# Designing a minibinder against a PaaI family thioesterase

The target is a PaaI family thioesterase from Gemmiger formicilis.

Target sequence: MEYYEALQKLISHDDFTKSLGFTVHEMGKDYVSLEAGVTMEHCNGYGALHGGYLMALADCAAGYAAFTDGRYYVTQSNHMSFLKNVSSGKIFINARVLKRGRLVSVVRVEIFSGEECLLCEGSFNCYCIEPGESGK

Starting binder: SDSDDRTIVLNFTRSDGSTLRLVINLNKKVYYFIDFDANGEVLSESPEVKLEGEDNPSESDLERIYRDVRRRLGGDYPELTLARFARRVRRVLQ

Structure prediction before any mutation:
Amino acid sequence: MEYYEALQKLISHDDFTKSLGFTVHEMGKDYVSLEAGVTMEHCNGYGALHGGYLMALADCAAGYAAFTDGRYYVTQSNHMSFLKNVSSGKIFINARVLKRGRLVSVVRVEIFSGEECLLCEGSFNCYCIEPGESGK
Amino acid sequence: SDSDDRTIVLNFTRSDGSTLRLVINLNKKVYYFIDFDANGEVLSESPEVKLEGEDNPSESDLERIYRDVRRRLGGDYPELTLARFARRVRRVLQ
Repeated sequence: MEYYEALQKLISHDDFTKSLGFTVHEMGKDYVSLEAGVTMEHCNGYGALHGGYLMALADCAAGYAAFTDGRYYVTQSNHMSFLKNVSSGKIFINARVLKRGRLVSVVRVEIFSGEECLLCEGSFNCYCIEPGESGK
Repeated sequence: SDSDDRTIVLNFTRSDGSTLRLVINLNKKVYYFIDFDANGEVLSESPEVKLEGEDNPSESDLERIYRDVRRRLGGDYPELTLARFARRVRRVLQ
């Protein structure tokens, strides 16, 4: 629970993150699911969800899942495949830590429309930025 | 378990924008609820209820929690069955 409250404080000081318009759907050790409603402001000029918006949501979810070990992370690298798109409804951004290294944690992210329609998926390398703590 | 704080959070956003939060603390072996209004302000927090399972919630724990969730959700989330609820909890637990 302590990291859940710390996460909410982190979000409250980040205007970019707040502008993405998501809420936390589920959270536990190594796992976060975010929920967002698709609106017109999230769509590109063709009326489909902007790939950059989906990438930003994925980046947040990955960072939050990594944070569940109590350490602060930044994104080192990622790769995403965009498979389908939607222009309305709820989306869910599900992130699960696959591996926790000393400095780099690997996080799998999947974004669904509704319950089961996979929109995109990929992985993130999250780099731990707490150098003041001993070797962990 | 012995070394990690294992807390599971499930949020249920109601049609009026309010939120029911279920918290399951596996280290303390308890669960409880927090209610939030549509503005995100805390309305209330329930007493803690003990879990019977040794490490993870038992099937009887999940049934009890589910009934408590259903009572608190009223008519919201009519599609949430015990099976679907258990699946959500297991998904978070891996």

Every structure and binding outcome here comes from computation, and none has been measured.

## L10N, V23A and R84S

How does the starting binder take L10N, V23A and R84S? The candidate ranks far lower, with no reliable placement on the target. Binder L10 and R84 only graze the target, while V23, on the second strand, rests against target M1. Shrinking V23 may cost that hydrophobic contact, but the three effects cannot be separated.

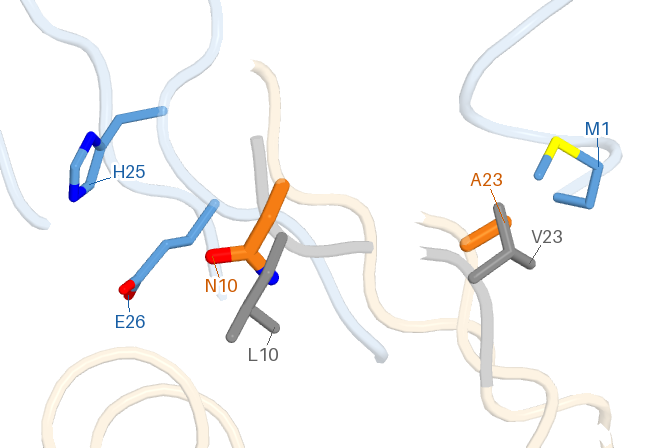
L10N and V23A near target M1, H25 and E26, with old side chains gray, new ones orange and target residues blue. These views use one predicted model apiece and draw its polar contacts as dashes; the discussion ignores those that don't recur across predictions.

## D4E, R21E and R88I

What comes of D4E, R21E and R88I? They rank far lower, and the docking becomes uncertain. In the reference, the best design so far, binder R21 hydrogen-bonds to target Y4, and R88, on the second helix, forms a salt bridge with target E26. Isoleucine cannot supply that charge, a plausible part of the loss.

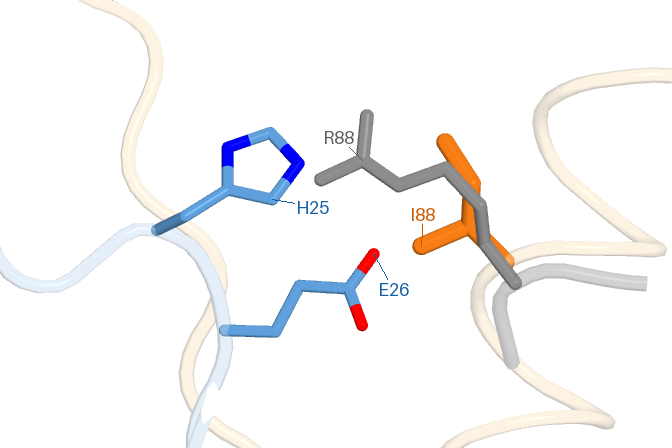
R88I beside target H25 and E26.

## D2N, S3A and F36V

Do D2N, S3A and F36V make a difference? This candidate ranks higher and becomes the reference. None of these positions holds a steady target contact before or after. Elsewhere, binder R88 gains a hydrogen bond to the backbone of target H25 and V9 leaves target M1, so any benefit seems indirect.

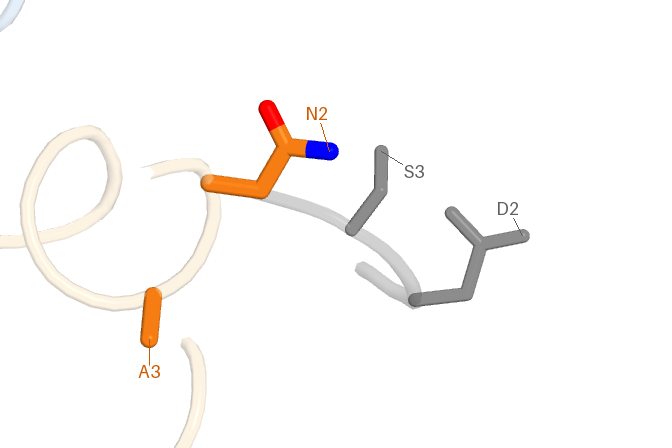
S3A and D2N, with the old binder overlaid on the new pose and no target residue close enough to draw.

## D5E, V42P and P47A

What about three loop substitutions, D5E, V42P and P47A? The candidate ranks about level and is not kept. Binder D5 lies against target K29, which the longer glutamate only brushes, and positions 42 and 47 make no lasting contact. Binder D4 gains hydrogen bonds to the backbone of target M1 and E2, while R88 loses its bond to the target H25 backbone.

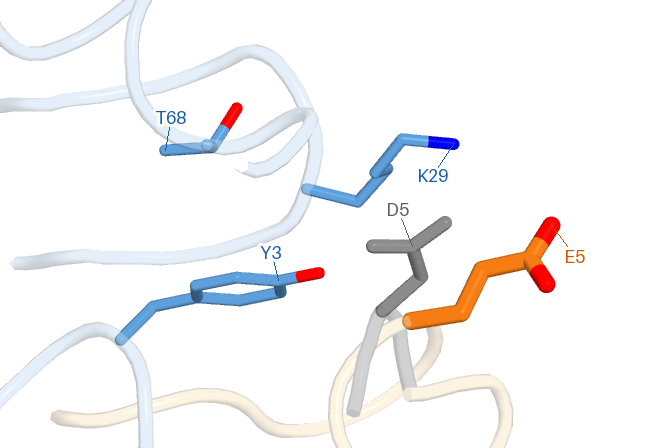
D5E with target Y3, K29 and T68.

## V9N

Can the first strand accommodate V9N? The ranking hardly moves, and valine stays. Asparagine keeps the contact with target Y4 and the backbone pairing with target M27, adding packing and a hydrogen bond there, while binder R21 loses its bond to Y4. Strand pairing uses main-chain atoms, which may explain the tolerance.

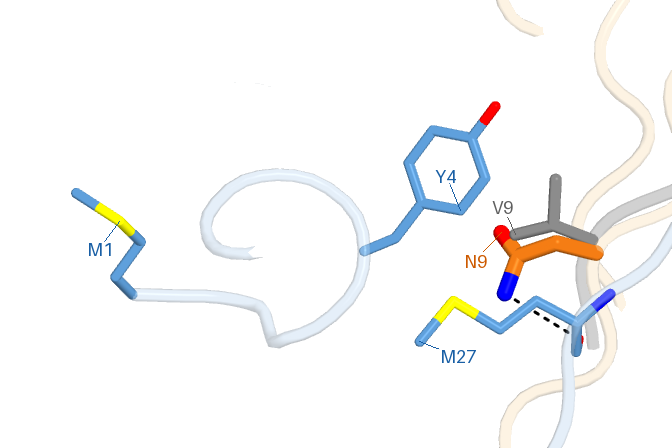
V9N among target M1, Y4 and M27.

## D4E, V23T and R88E

Where do D4E, V23T and R88E leave the design? It ranks far lower and finds no dependable pose. Binder R88 hydrogen-bonds to target H25 and pairs with target E26, so glutamate would put acid against acid. D4E keeps a negative charge near target E2, and V23T brings a hydroxyl to the contact with target M1. Any of them could contribute.

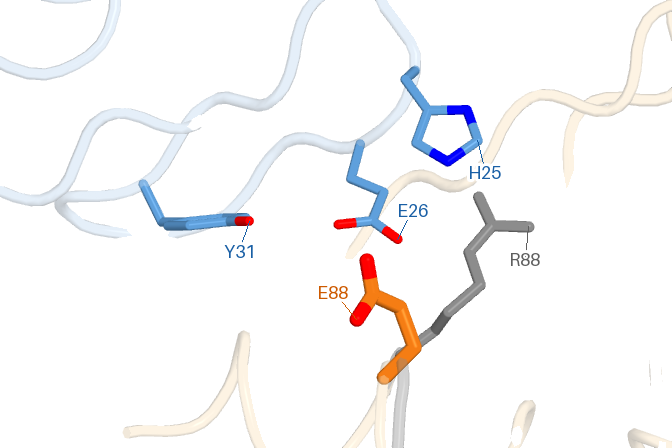
R88E overlaid on the earlier design's pose, with target H25, E26 and Y31.

## R88T, R91F and V92R

How does the second helix respond to R88T, R91F and V92R? The candidate ranks far lower, with no convincing complex. Binder R88 and R91 both form salt bridges with target E26, and V92 fits against target E26 and Y31. A new arginine at 92 evidently does not compensate, perhaps because it is too bulky for a valine's place.

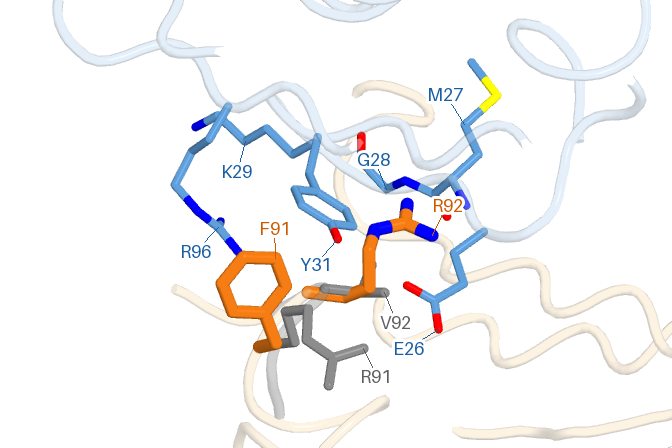
R91F and V92R overlaid on the earlier design's pose, with target E26, M27, G28, K29, Y31 and R96.

## R21I, R87Q and R91D

What if three arginines change through R21I, R87Q and R91D? The result ranks lower. Binder I21 still touches target Y4 but cannot hydrogen-bond to it, and Q87 gives up a salt bridge with target E115. D91 loses target E26 and Y31, keeping only its backbone bond to target R96. Less positive charge facing these glutamates is a likely cost.

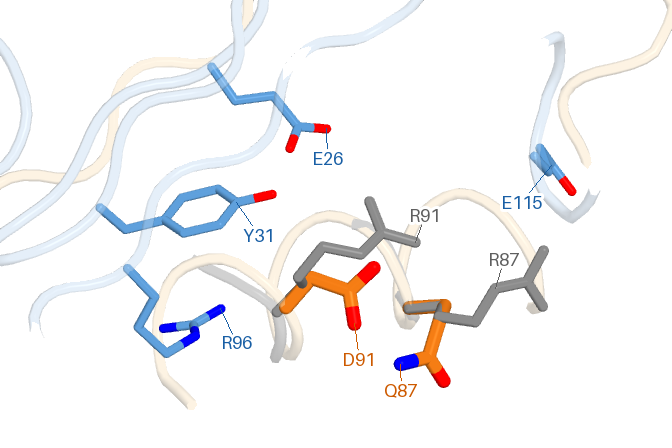
R91D and R87Q with target E26, Y31, R96 and E115.

## N11S, R88A and R91E

How do N11S, R88A and R91E fare? They rank far lower, leaving the binder's position unresolved. On the first strand, binder N11 hydrogen-bonds to target Y4 and the V24 backbone, which serine may be too short to reach. The other two substitutions remove both positive partners of target E26 and put an acid beside it.

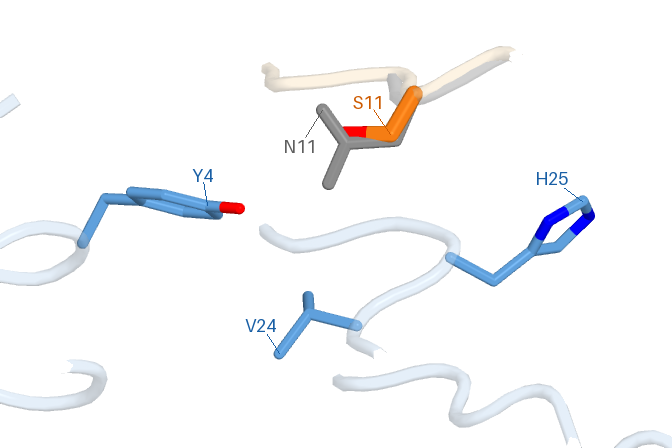
N11S overlaid on the earlier design's pose, with target Y4, V24 and H25.

## N11D

Does N11D matter on its own? It ranks far lower. Aspartate keeps the hydrogen bond to target Y4 and the backbone pairing with target H25, but loses the bond to the backbone of target V24. Asparagine's amide can donate a hydrogen bond to a backbone carbonyl, whereas a carboxylate cannot and probably sits poorly near one.

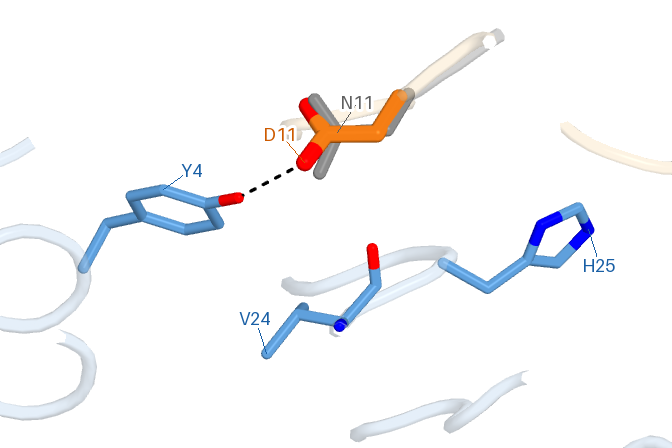
N11D beside target Y4, V24 and H25.

## S1R, N11Y and V23F

What happens with S1R, N11Y and V23F? The candidate ranks about the same, so the reference stands. Binder Y11 also lacks the bond to target V24, but it lies against target V24, H25 and M27 and hydrogen-bonds to target Q8. Binder F23 meets target Y4 instead of M1, R21 loses Y4, and R1 makes no steady contact. Aromatic packing may make up for the lost polar bonds.

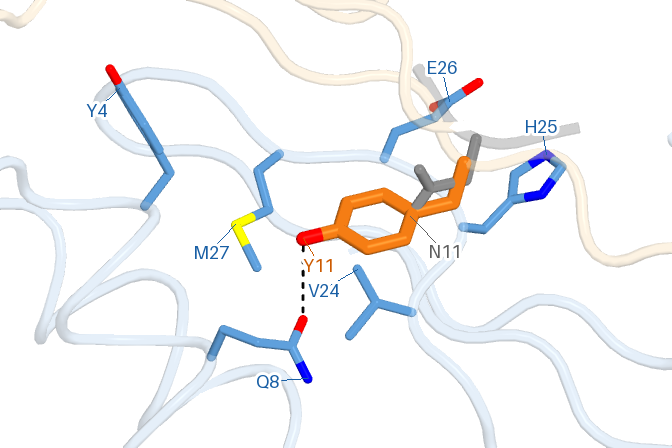
N11Y with target Y4, Q8, V24, H25, E26 and M27.

## N25D

What does N25D do on the second strand? It ranks higher and is carried forward. Neither side chain contacts the target steadily, but the binder's N-terminal loop engages differently: A3 gains a backbone bond to target K29, and D5 bonds to the backbone of target E2 and Y3. The contacts do not show how position 25 brings this about.

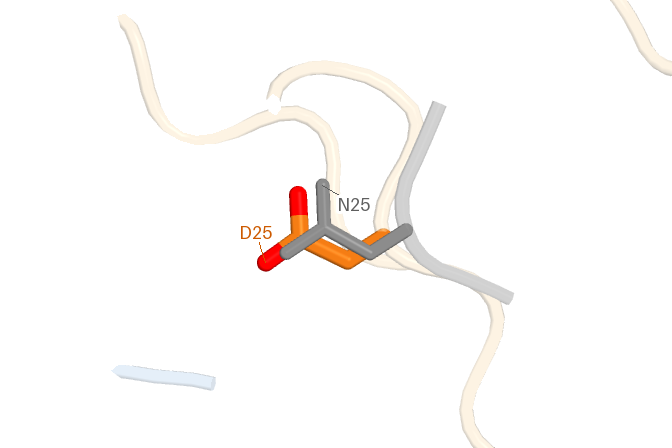
N25D, with no target residue near enough to draw.

## R88Y, R91I and Q94E

How do R88Y, R91I and Q94E compare with this reference? They rank far lower, and no trustworthy pose emerges. Glutamate at the binder's C-terminus could in principle suit target R96, which Q94 hydrogen-bonds to. But tyrosine and isoleucine leave target E26 without its salt bridges, which may outweigh any such benefit.

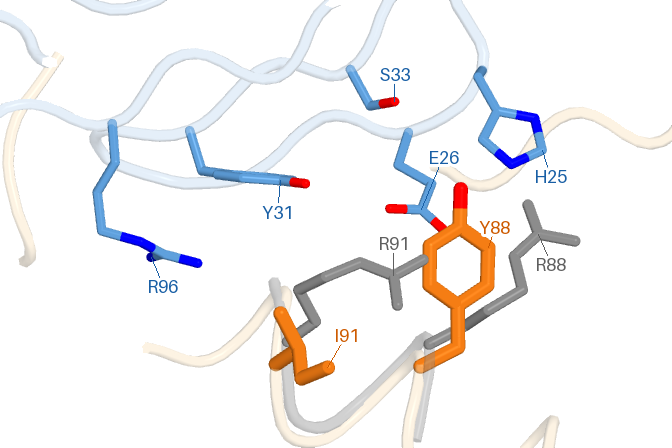
R88Y and R91I overlaid on the earlier design's pose, with target H25, E26, Y31, S33 and R96.

## Y77Q

Is the design sensitive to Y77Q? Its rank is essentially unchanged, and tyrosine is retained. This binder loop position has no steady target contact with either residue. Binder R88 picks up a hydrogen bond to target H25, with no evident benefit.

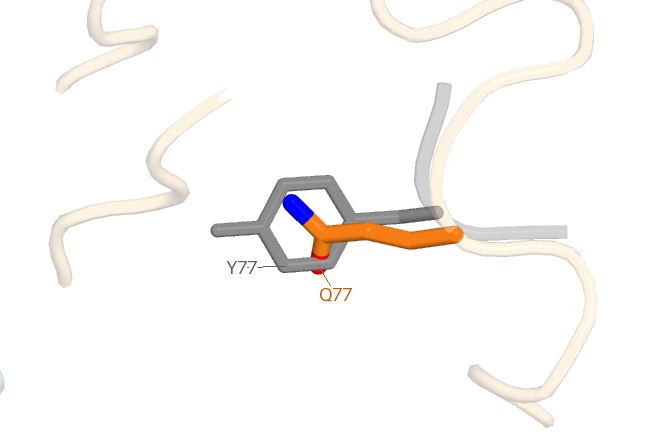
Y77Q, with no target residue within drawing range.

## N2Q, I34V and R91K

What follows from N2Q, I34V and R91K? The candidate ranks higher, and all three enter the reference. Binder N2 touches only target E2, whereas the longer Q2 also reaches target Y3 and G70, hydrogen-bonds to the F67 backbone, and bonds through its own backbone to E2 and K29. Binder V34 loses contact with target M1, and K91 keeps target Y31 and R96 but drops the E26 salt bridge. The better-anchored loop is a likely source of the gain, though N2Q is not tested alone.

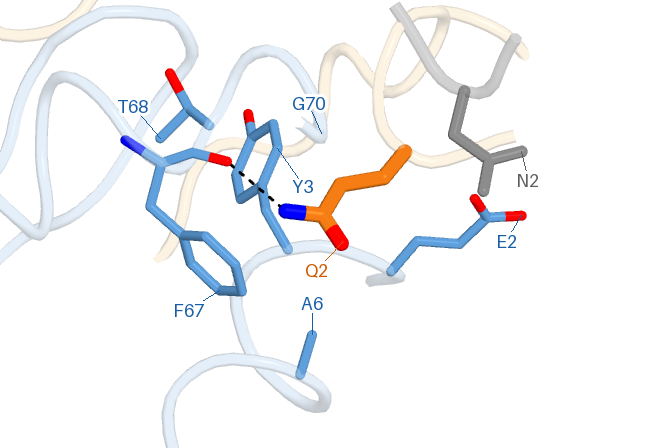
N2Q among target E2, Y3, A6, F67, T68 and G70.

## S1A, D5M and R88K

Where do S1A, D5M and R88K place the candidate? It ranks far lower. Binder M5 lies against target Y3, M27 and T68 but loses the hydrogen bonds D5 makes to target E2, Y3 and K29. Binder A1 and Q2 both let go of target E2. K88 preserves the salt bridge with target E26, though not the packing, so the loop's lost bonds may matter as much as the arginine.

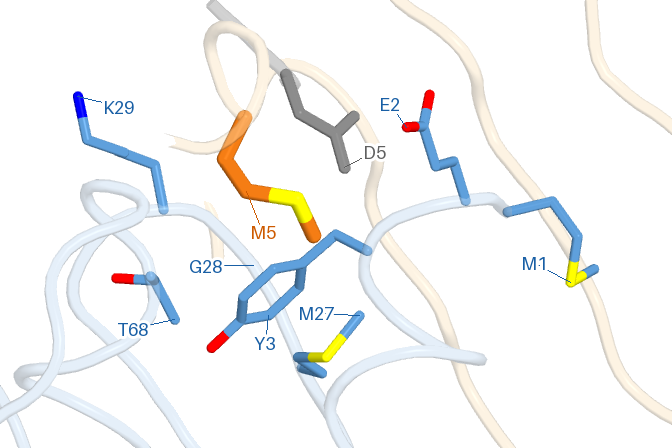
D5M with target M1, E2, Y3, M27, G28, K29 and T68.

## A3S, V9A and N11E

And A3S, V9A and N11E? Together they rank far lower. Binder S3 and A9 keep their backbone bonds to target K29 and M27, but E11 loses the bond to the target V24 backbone, echoing N11D. Binder Q2 also loses contacts with target E2, Y3 and K29, so the acid may not be the only cause.

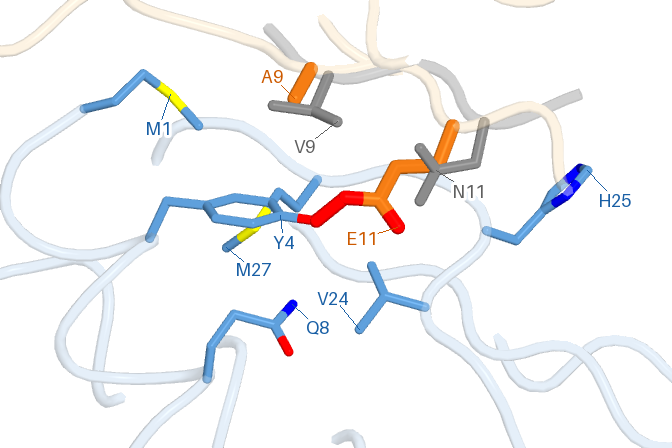
V9A and N11E with target M1, Y4, Q8, V24, H25 and M27.

## D4Y, I8Y and Q94E

What is the effect of D4Y, I8Y and Q94E? This candidate ranks far lower. Binder D4 and I8 scarcely meet the target, whereas both tyrosines rest on target K29, and binder Y4 hydrogen-bonds to target R100. E94 forms a salt bridge with target R96. Yet binder Q2 loses its hold on target E2 and K29, suggesting that the new contacts come at the loop's expense.

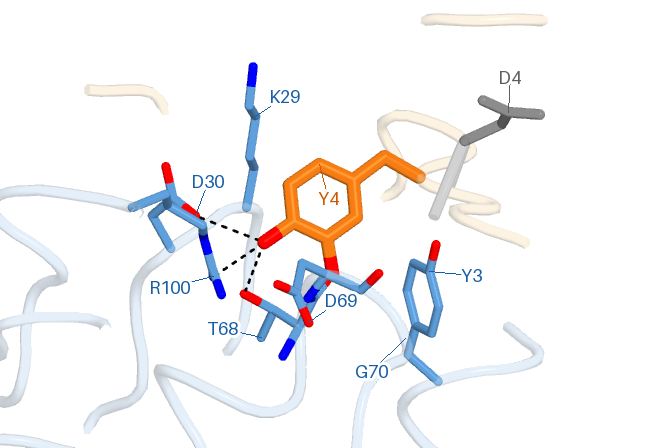
D4Y with target Y3, K29, D30, T68, D69, G70 and R100.

## What the target wants from a binder

The best design carries D2Q, S3A, N25D, I34V, F36V and R91K. It ranks far higher than the start, and its interface is predicted with confidence.

Final binder: SQADDRTIVLNFTRSDGSTLRLVIDLNKKVYYFVDVDANGEVLSESPEVKLEGEDNPSESDLERIYRDVRRRLGGDYPELTLARFARRVRKVLQ

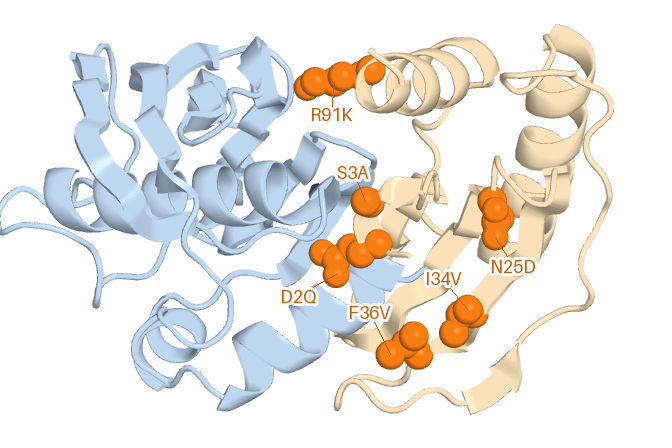
The final complex, with the target pale blue, the binder pale orange and side chains that differ from the start as orange spheres.

The predictions favor a first strand that pairs with target H25 and M27 through the backbones of binder positions 11 and 9. Position 9 accepts valine or asparagine. Position 11 suits a neutral residue, either asparagine or, in one combination, tyrosine, while acids fare badly. Binder T7, R21 and V23 cover target M1 and Y4.

On the second helix, they favor R88 against target E26, with a long basic residue at 91 and a compact V92 against target Y31, and Q94 beyond the helix meeting target R96. Every candidate replacing R88 ranks far lower, though each carries other substitutions too.

In the N-terminal loop, they favor polar Q2 and D5, hydrogen-bonded around target E2, Y3 and K29. The changes to avoid are acids at binder position 11 or facing target E26, and added contacts that come with a loosening of this loop.